The binder, an antibody Fv, covered a largely helical surface of a helix-turn-helix transcriptional regulator from Exiguobacterium. Arginines and lysines studded this surface, mixed with acidic, aliphatic and aromatic side chains.

Target sequence: MNDAFLALIEFRRKKSKLTRREVAQRLEVDTSTYYRKESGKTEFTATEIFRVISLLGMEKDVEQQIFLNKGCVKATEEC

Starting design: VH: QVQLQQSGPRLVRPSQTLSLTCAISGDSVSISTSWWSWIRQSPSRGLEWLGRTGYRVYWFDDYAVSVKSRITVNPDTSRNQFTLQLNSVTPEDTALYYCARTNRATRASLDYFDYWGQGTLVTVSS VL: QSALTQPASVSGSPGQSITISCTGTSSDIGDSDSVSWYQQHPDKAPKVLLYEVSKRASGVSSRFSGSKSGNTASLTISGLQAEDQADYHCSSEDDFNLIVFGGGTKLTVL

A model of the two together, with the target as the first chain:
């Protein structure tokens, strides 16, 4: 999970006025585990990423990141 | 090394706006490893965190519930400083005001206040 | 009114150990890894001692240690010295990323 995506998760969570506890409950993880994932100390699972995207309405943001990264996705090109 | 230098008035009348400035040297107000906070201290309430601003891809602001209707913390990248504005003050806002930096090793982790300004005693009185 | 509860004062003799408590809720202490402790001498800004519950800041003596159990964090000072006489504040970040402080504890070294 890259730094910009983690920052976006935190930004969207705060804009939605959700606590770390509320998101952790939706992801079925304890609050301290969620905190470590959001901070980048521990990775989200694929299921947790999907749930976070759905919970925070990030589908459009993920599509935009995919399109921007595809502009730099060619392994033989440096971005 | 980081240094925080505070400035601003020391006497403010009730109902006016309290404005303080914290100038930063040795760091940048927009560096993604730091939060910039205002904290005040009074005998009756002890230390009270008021709010902060910080940059990480986005500018983030967080304000204490007790003051969120009256407070603004603004970064100023051109002057490398950040300001406190607290509107509609009363004598209960009389306190020693500090600006402080939080060093965060990761972008979402807030650990502790490692550098503090010198403090500004602000009296709110008619 | 402080979000975190500390005793107003604690005293001890040189060489003794003392413990200062900091009690909150699950949302600010129980579930948090971000508890920190500050020492403040008269007319000085606070100085960090511990962060992340038990980690010592750079240059802080190993006489200072921290722990947490349930909703209570603790600062322990062993081998008490006269210069340890100061105010001590606990702090944590709650579920909304808001910082809260305890009311402070005045330590007197007799």
């Amino acid at each position: 999970m890259n730094d910009a995506f983690l920052a976006l998760i935190e930004f969207r969570r705060k804009k939605s006025k959700l606590t770390r506890r509320e998101v952790a409950q939706r992801l079925e993880v304890d609050t301290s585990t969620y905190y470590r994932k959001e901070s980048g100390k521990t990775e989200f699972t694929a299921t947790e990423i999907f749930r976070v995207i759905s919970l925070l309405g990030m589908e459009k943001d993920v599509e935009q990141q995919i399109f921007l990264n595809k502009g730099c996705v060619k392994a033989t090109e440096e971005c | 090394q980081v240094q925080l230098q505070q400035s601003g008035p020391r006497l403010v009348r009730p109902s006016q706006t309290l404005s303080l400035t914290c100038a930063i040297s040795g760091d940048s107000v927009s560096i993604s490893t730091s939060w910039w906070s205002w904290i005040r201290q009074s005998p009756s309430r002890g230390l009270e965190w008021l709010g902060r601003t910080g940059y990480r891809v986005y500018w983030f602001d967080d304000y204490a519930v007790s003051v969120k209707s009256r407070i603004t913390v603004n970064p100023d990248t051109s002057r490398n400083q950040f300001t406190l504005q607290l509107n509609s003050v009363t004598p209960e806002d009389t306190a020693l005001y500090y600006c402080a930096r939080t060093n965060r090793a990761t972008r979402a982790s807030l650990d502790y206040f490692d550098y503090w300004g010198q403090g500004t005693l602000v009296t709110v009185s008619s | 009114q402080s979000a975190l509860t500390q005793p107003a004062s604690v005293s001890g003799s040189p060489g003794q150990s003392i413990t200062i408590s900091c009690t909150g809720t699950s949302s600010d202490i129980g579930d948090s890894d971000s508890v920190s402790w500050y020492q403040q001498h008269p007319d000085k800004a606070p100085k960090v001692l511990l962060y992340e519950v038990s980690k010592r800041a750079s240059g802080v003596s190993s006489r200072f240690s921290g722990s947490k159990s349930g909703n209570t964090a603790s600062l322990t000072i062993s081998g008490l010295q006269a210069e340890d006489q100061a105010d001590y504040h606990c702090s944590s970040e709650d579920d909304f990323n808001l910082i809260v402080f305890g009311g402070g504890t005045k330590l007197t070294v007799l």

All structures and outcomes here were predicted by modelling, and remain plausible but untested. Binder residues are marked HC (heavy chain) or LC (light chain), and unmarked residues belong to the target. Numbering runs sequentially along each chain.

## Trial 1: HC 60 and LC 93

Together, HC p.Phe60Asp in CDR-H2 and LC p.Glu93Leu in CDR-L3 gave a better predicted binder, which became the template for further swaps. HC Phe60 had rested against Glu10, Phe11 and Lys14; aspartate kept the Phe11 contact and formed a salt bridge with Lys14. LC Leu93 gave up a salt bridge to Arg20 and only grazed Arg20 and Tyr35. Neither swap could be credited alone.

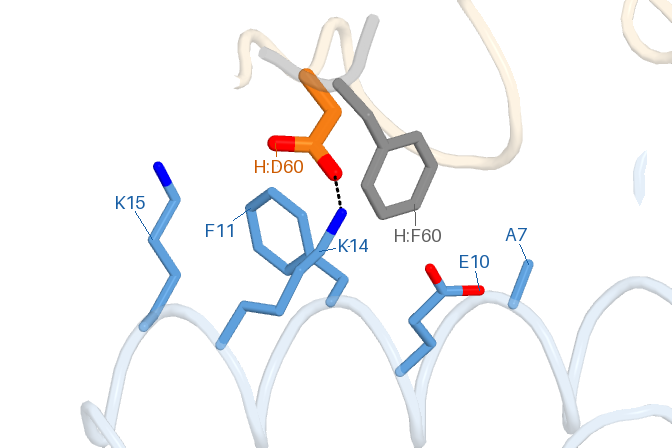
HC p.Phe60Asp, with the old side chain gray, the new one orange, and target residues including Glu10, Phe11 and Lys14 blue. Each close-up shows one of several predicted models, with close polar atoms joined by dashes; the description keeps to bonds found in a majority of the models.

## Trial 2: LC 95

LC p.Asp95Gln in CDR-L3 came out about level in the prediction, so the template stood. Glutamine lost the salt bridges to Arg20 and Arg21, but preserved the Thr19 packing and the backbone-to-backbone hydrogen bond with Arg20, and added a backbone bond to Arg13. The negative charge here appeared replaceable.

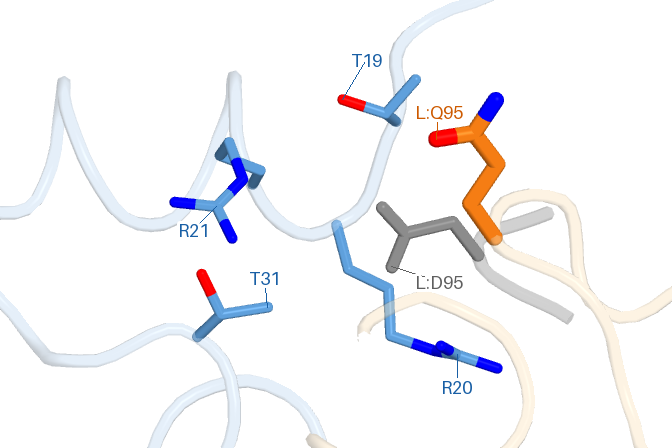
LC p.Asp95Gln beside Thr19, Arg20 and Arg21.

## Trial 3: LC 94

LC p.Asp94Lys in CDR-L3 made a poorer predicted binder and was dropped. The aspartate's backbone had hydrogen-bonded to Arg20, whereas lysine found no lasting partner. The binder shifted, and HC Val57 and HC Tyr58 left Leu8. A positive charge near Arg20 may have unsettled the fit.

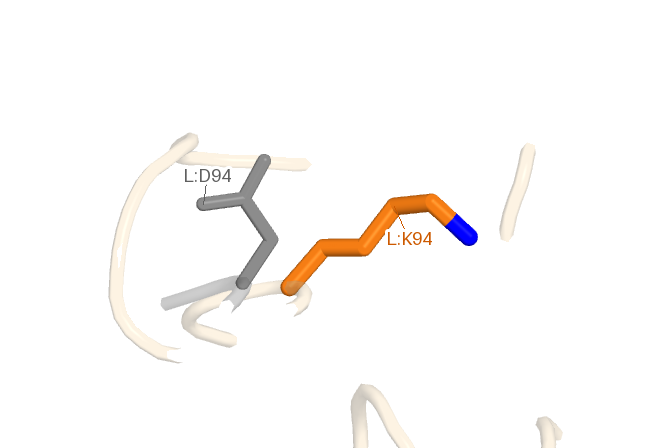
LC p.Asp94Lys, with the old binder overlaid on the new pose.

## Trial 4: HC 60

With HC p.Asp60Ala, the design fell far behind in the prediction, and aspartate stayed. It had touched Phe11 and paired with Lys14, a charge pairing that a methyl group cannot supply. The variant could not be placed reliably on the target, leaving its contacts unknown.

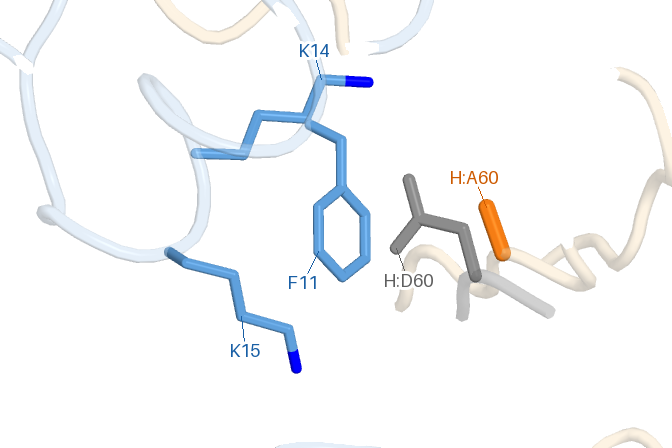
HC p.Asp60Ala near Phe11, Lys14 and Lys15.

## Trial 5: LC 34 and LC 95

Combining LC p.Ser34Leu in CDR-L1 with LC p.Asp95Tyr produced a much poorer predicted binder, and both were discarded. The serine had hydrogen-bonded to Tyr35, while the aspartate engaged Thr19, Arg20 and Arg21. Bulkier side chains may have crowded these polar sites, but no dependable binding arrangement emerged to show which was responsible.

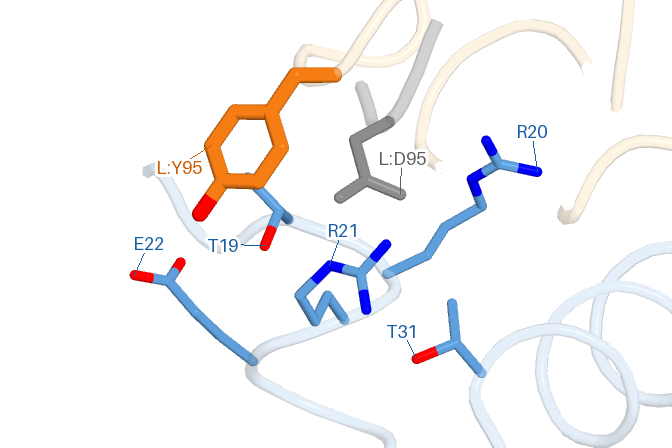
LC p.Asp95Tyr overlaid on the earlier pose, near Thr19, Arg20 and Arg21.

## Trial 6: HC 57

HC p.Val57Asp in CDR-H2 came out behind in the prediction and was not kept. Valine had nestled against Ala4 and Leu8; aspartate merely brushed Ala4, and HC Tyr58 lost its hydrogen bond to Asp61. A carboxylate, which is costly to remove from water, probably suited this nonpolar patch badly.

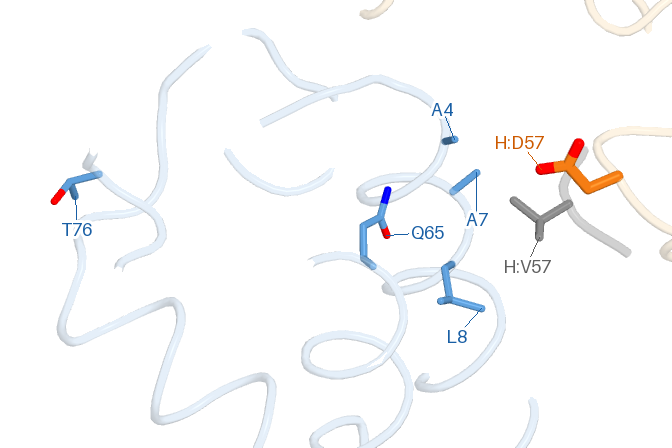
HC p.Val57Asp facing Ala4, Ala7 and Leu8.

## Trial 7: HC 57

HC p.Val57Leu was a poorer predicted binder too, so valine remained. Leucine still reached Ala4 and Leu8, but HC Tyr58 lost its bond to Asp61 and LC Phe96 parted from Lys17. Nonpolar character alone seemed insufficient, and valine's compact shape may have fitted better.

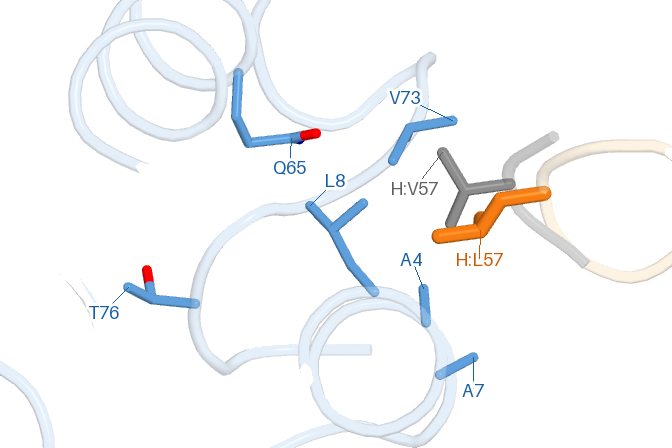
HC p.Val57Leu facing Ala4, Ala7 and Leu8.

## Trial 8: HC 110

HC p.Leu110Asp in CDR-H3 came out ahead in the prediction and entered the template. Neither residue held a persistent target contact, suggesting an indirect effect, perhaps attraction to the basic surface. Elsewhere, HC Arg107 gained a salt bridge to Asp3 and LC Phe96 engaged Arg13 and Lys14, although other contacts, including the bond from HC Tyr58 to Asp61, disappeared.

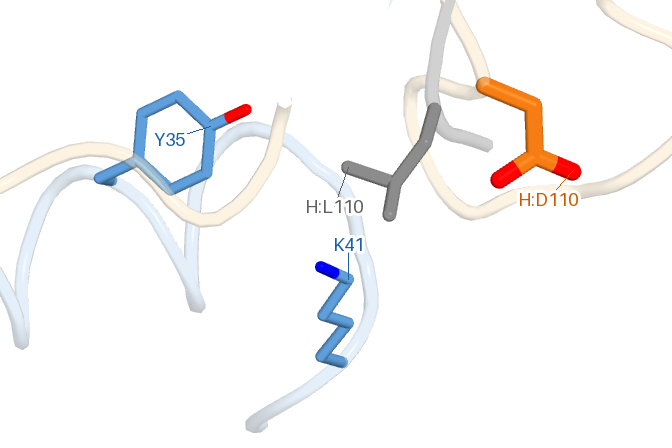
HC p.Leu110Asp with Tyr35 and Lys41.

## Trial 9: HC 35 and HC 108

HC p.Trp35Phe in CDR-H1 plus HC p.Ala108Glu in CDR-H3 left the prediction about unchanged, and neither was adopted. Tryptophan had skimmed Glu10 and Lys14, and alanine had touched Lys41. Neither replacement engaged the target consistently, so the added acid brought no salt bridge to Lys41.

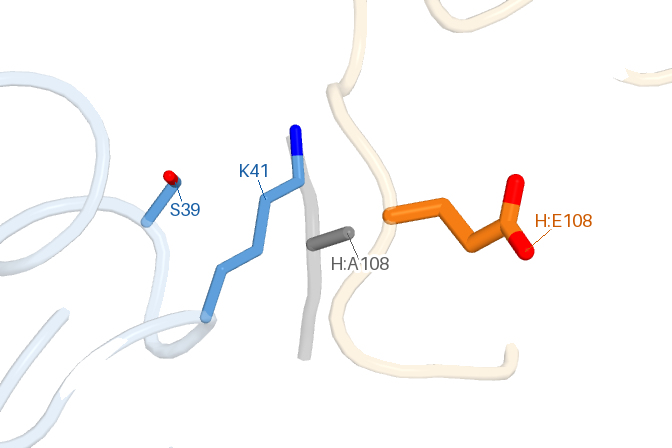
HC p.Ala108Glu near Ser39 and Lys41.

## Trial 10: HC 60

Repeated on the updated template, HC p.Asp60Ala was again a much poorer predicted binder and was rejected. This time the contacts could be read: alanine still met Phe11, but the Lys14 salt bridge vanished, as did bonds from LC Phe96 and LC Asn97 to Arg13. Alanine apparently failed because it offered neither aspartate's charge nor the original phenylalanine's broad packing.

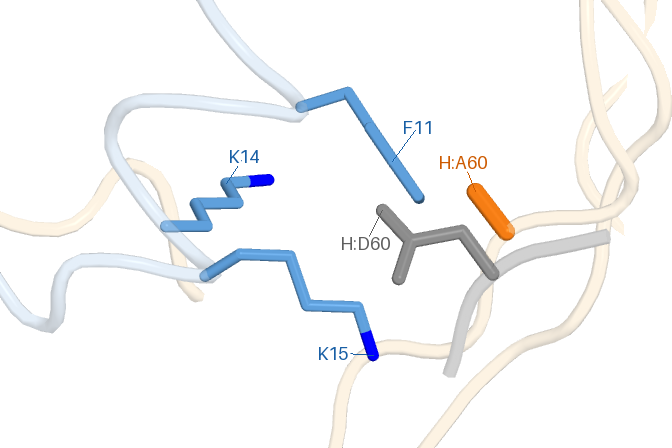
HC p.Asp60Ala beside Phe11, Lys14 and Lys15.

## Trial 11: LC 28

LC p.Asp28Asn in CDR-L1 roughly tied with the template in the prediction and was set aside. Neither acid nor amide stayed in touch with the target. LC Asp33 lost a salt bridge to Arg36 at no evident cost.

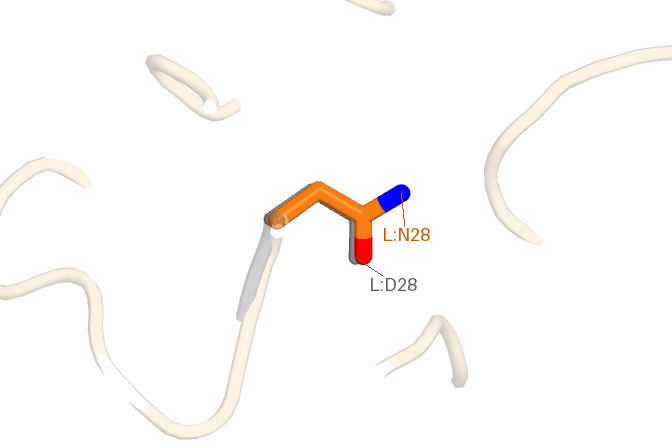
LC p.Asp28Asn, with no target residue close enough to draw.

## Trial 12: HC 58

HC p.Tyr58Asp in CDR-H2 put the design far behind in the prediction, so tyrosine was retained. Its ring had lain against Leu8, Phe11, Lys74 and Ala75, whereas aspartate reached only Phe11. Nearby, HC Arg56 left Ala7 and HC Val57 left Ala4. Placing a charge against this hydrophobic patch probably disturbed the loop.

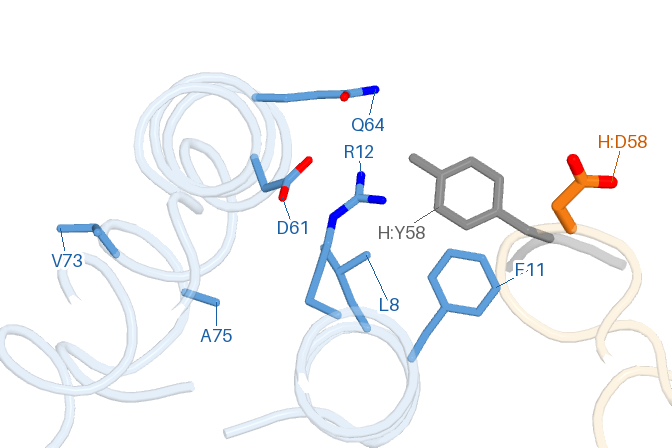
HC p.Tyr58Asp among Leu8, Phe11, Asp61 and Ala75.

## Trial 13: LC 32 and LC 95

LC p.Ser32Leu in CDR-L1 with LC p.Asp95Thr yielded a much poorer predicted binder, leaving the template unchanged. Leucine pressed against Tyr35, which serine had scarcely reached. Threonine kept the backbone bond with Arg20 but lost both the Thr19 packing and the Arg21 salt bridge. Those losses may have outweighed the gain, though the swaps were not tested separately.

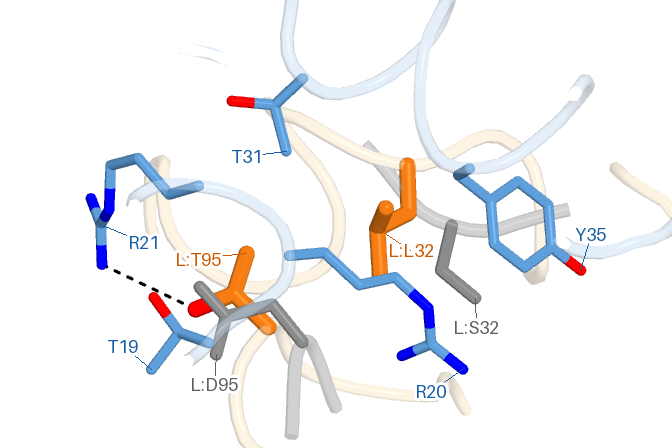
LC p.Asp95Thr and LC p.Ser32Leu with Thr19, Arg20, Arg21 and Tyr35.

## Trial 14: HC 58 and HC 108

HC p.Tyr58Ile paired with HC p.Ala108Gln finished about even in the prediction and was not carried forward. Glutamine traded alanine's Lys41 contact for a hydrogen bond to the Gly40 backbone. Isoleucine, like aspartate before it, touched only Phe11. This suggested that nonpolar character mattered more than tyrosine's reach, although glutamine could have masked a loss.

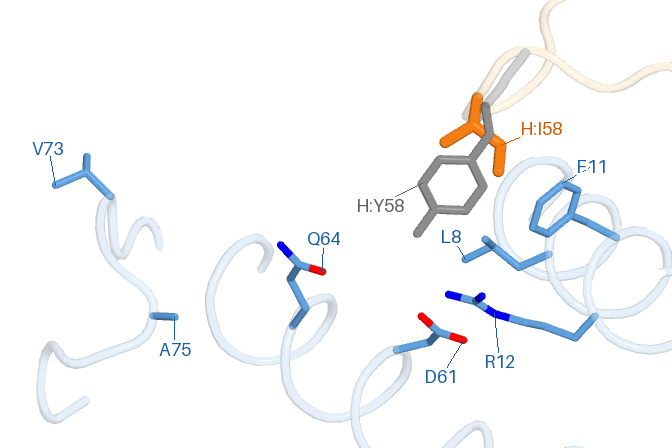
HC p.Tyr58Ile among Leu8, Phe11, Asp61 and Ala75.

## Trial 15: LC 95

LC p.Asp95Glu came out behind in the prediction and was dropped. Glutamate still touched Thr19 and gained a backbone bond to Arg13, but lost the Arg20 backbone pairing and the Arg21 salt bridge. LC Ser26 and LC Asp31 also lost their bonds to Arg21. Since similarly sized glutamine had preserved the backbone pairing and was tolerated, loop placement seemed more important than keeping the charge.

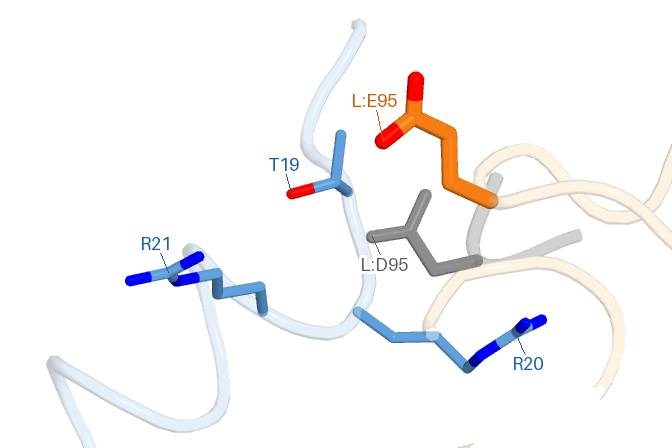
LC p.Asp95Glu beside Thr19, Arg20 and Arg21.

## Trial 16: LC 32

LC p.Ser32Tyr gave a better predicted binder and was kept. Where serine had only brushed Tyr35, the aromatic ring lay against Arg20, Thr31 and Tyr35. LC Asp33 gained a backbone bond to Tyr35 while losing salt bridges to Arg36 and Lys41. The broader packing probably more than repaid those losses.

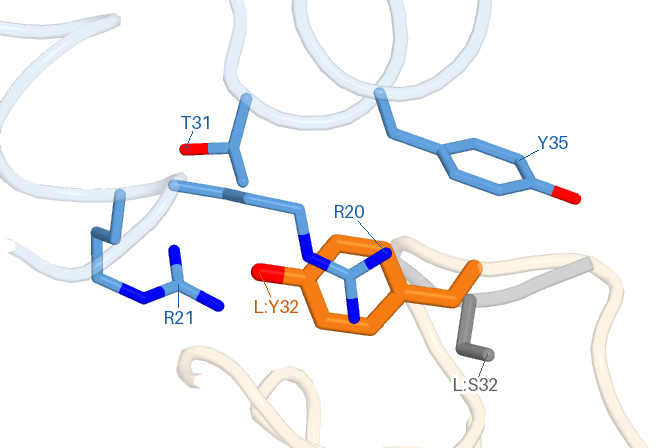
LC p.Ser32Tyr with Arg20, Arg21, Thr31 and Tyr35.

## The resulting design

The best design overall carried HC p.Phe60Asp, HC p.Leu110Asp, LC p.Ser32Tyr and LC p.Glu93Leu. It was a far better predicted binder than the start, with a confidently modelled interface.

Final design: VH: QVQLQQSGPRLVRPSQTLSLTCAISGDSVSISTSWWSWIRQSPSRGLEWLGRTGYRVYWDDDYAVSVKSRITVNPDTSRNQFTLQLNSVTPEDTALYYCARTNRATRASDDYFDYWGQGTLVTVSS VL: QSALTQPASVSGSPGQSITISCTGTSSDIGDYDSVSWYQQHPDKAPKVLLYEVSKRASGVSSRFSGSKSGNTASLTISGLQAEDQADYHCSSLDDFNLIVFGGGTKLTVL

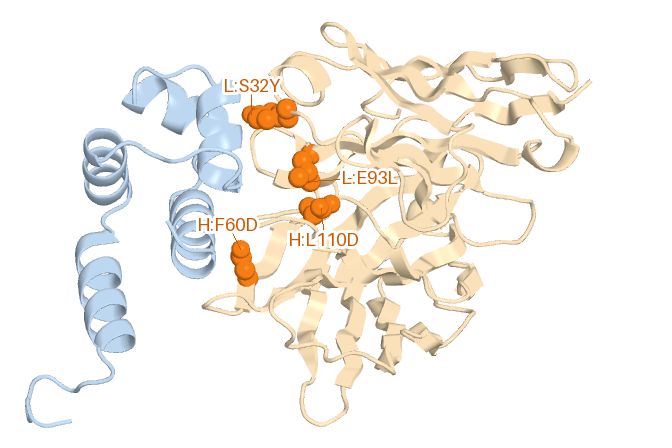
The whole final complex, with the target pale blue, the binder pale orange and the changed side chains as orange spheres.

On the heavy chain, the predictions favored nonpolar cover for Ala4, Leu8 and Phe11, supplied by a compact valine at HC 57 and tyrosine, or possibly isoleucine, at HC 58. They also favored aspartate at HC 60, paired with Lys14, and at HC 110, where it made no lasting contact.

On the light chain, they favored tyrosine at LC 32, spanning Arg20, Thr31 and Tyr35, and a residue at LC 95, such as aspartate or glutamine, that preserved both the Thr19 packing and the Arg20 backbone pairing. They disfavored aspartate on the nonpolar patch, leucine at HC 57, alanine at HC 60, lysine at LC 94 and glutamate at LC 95.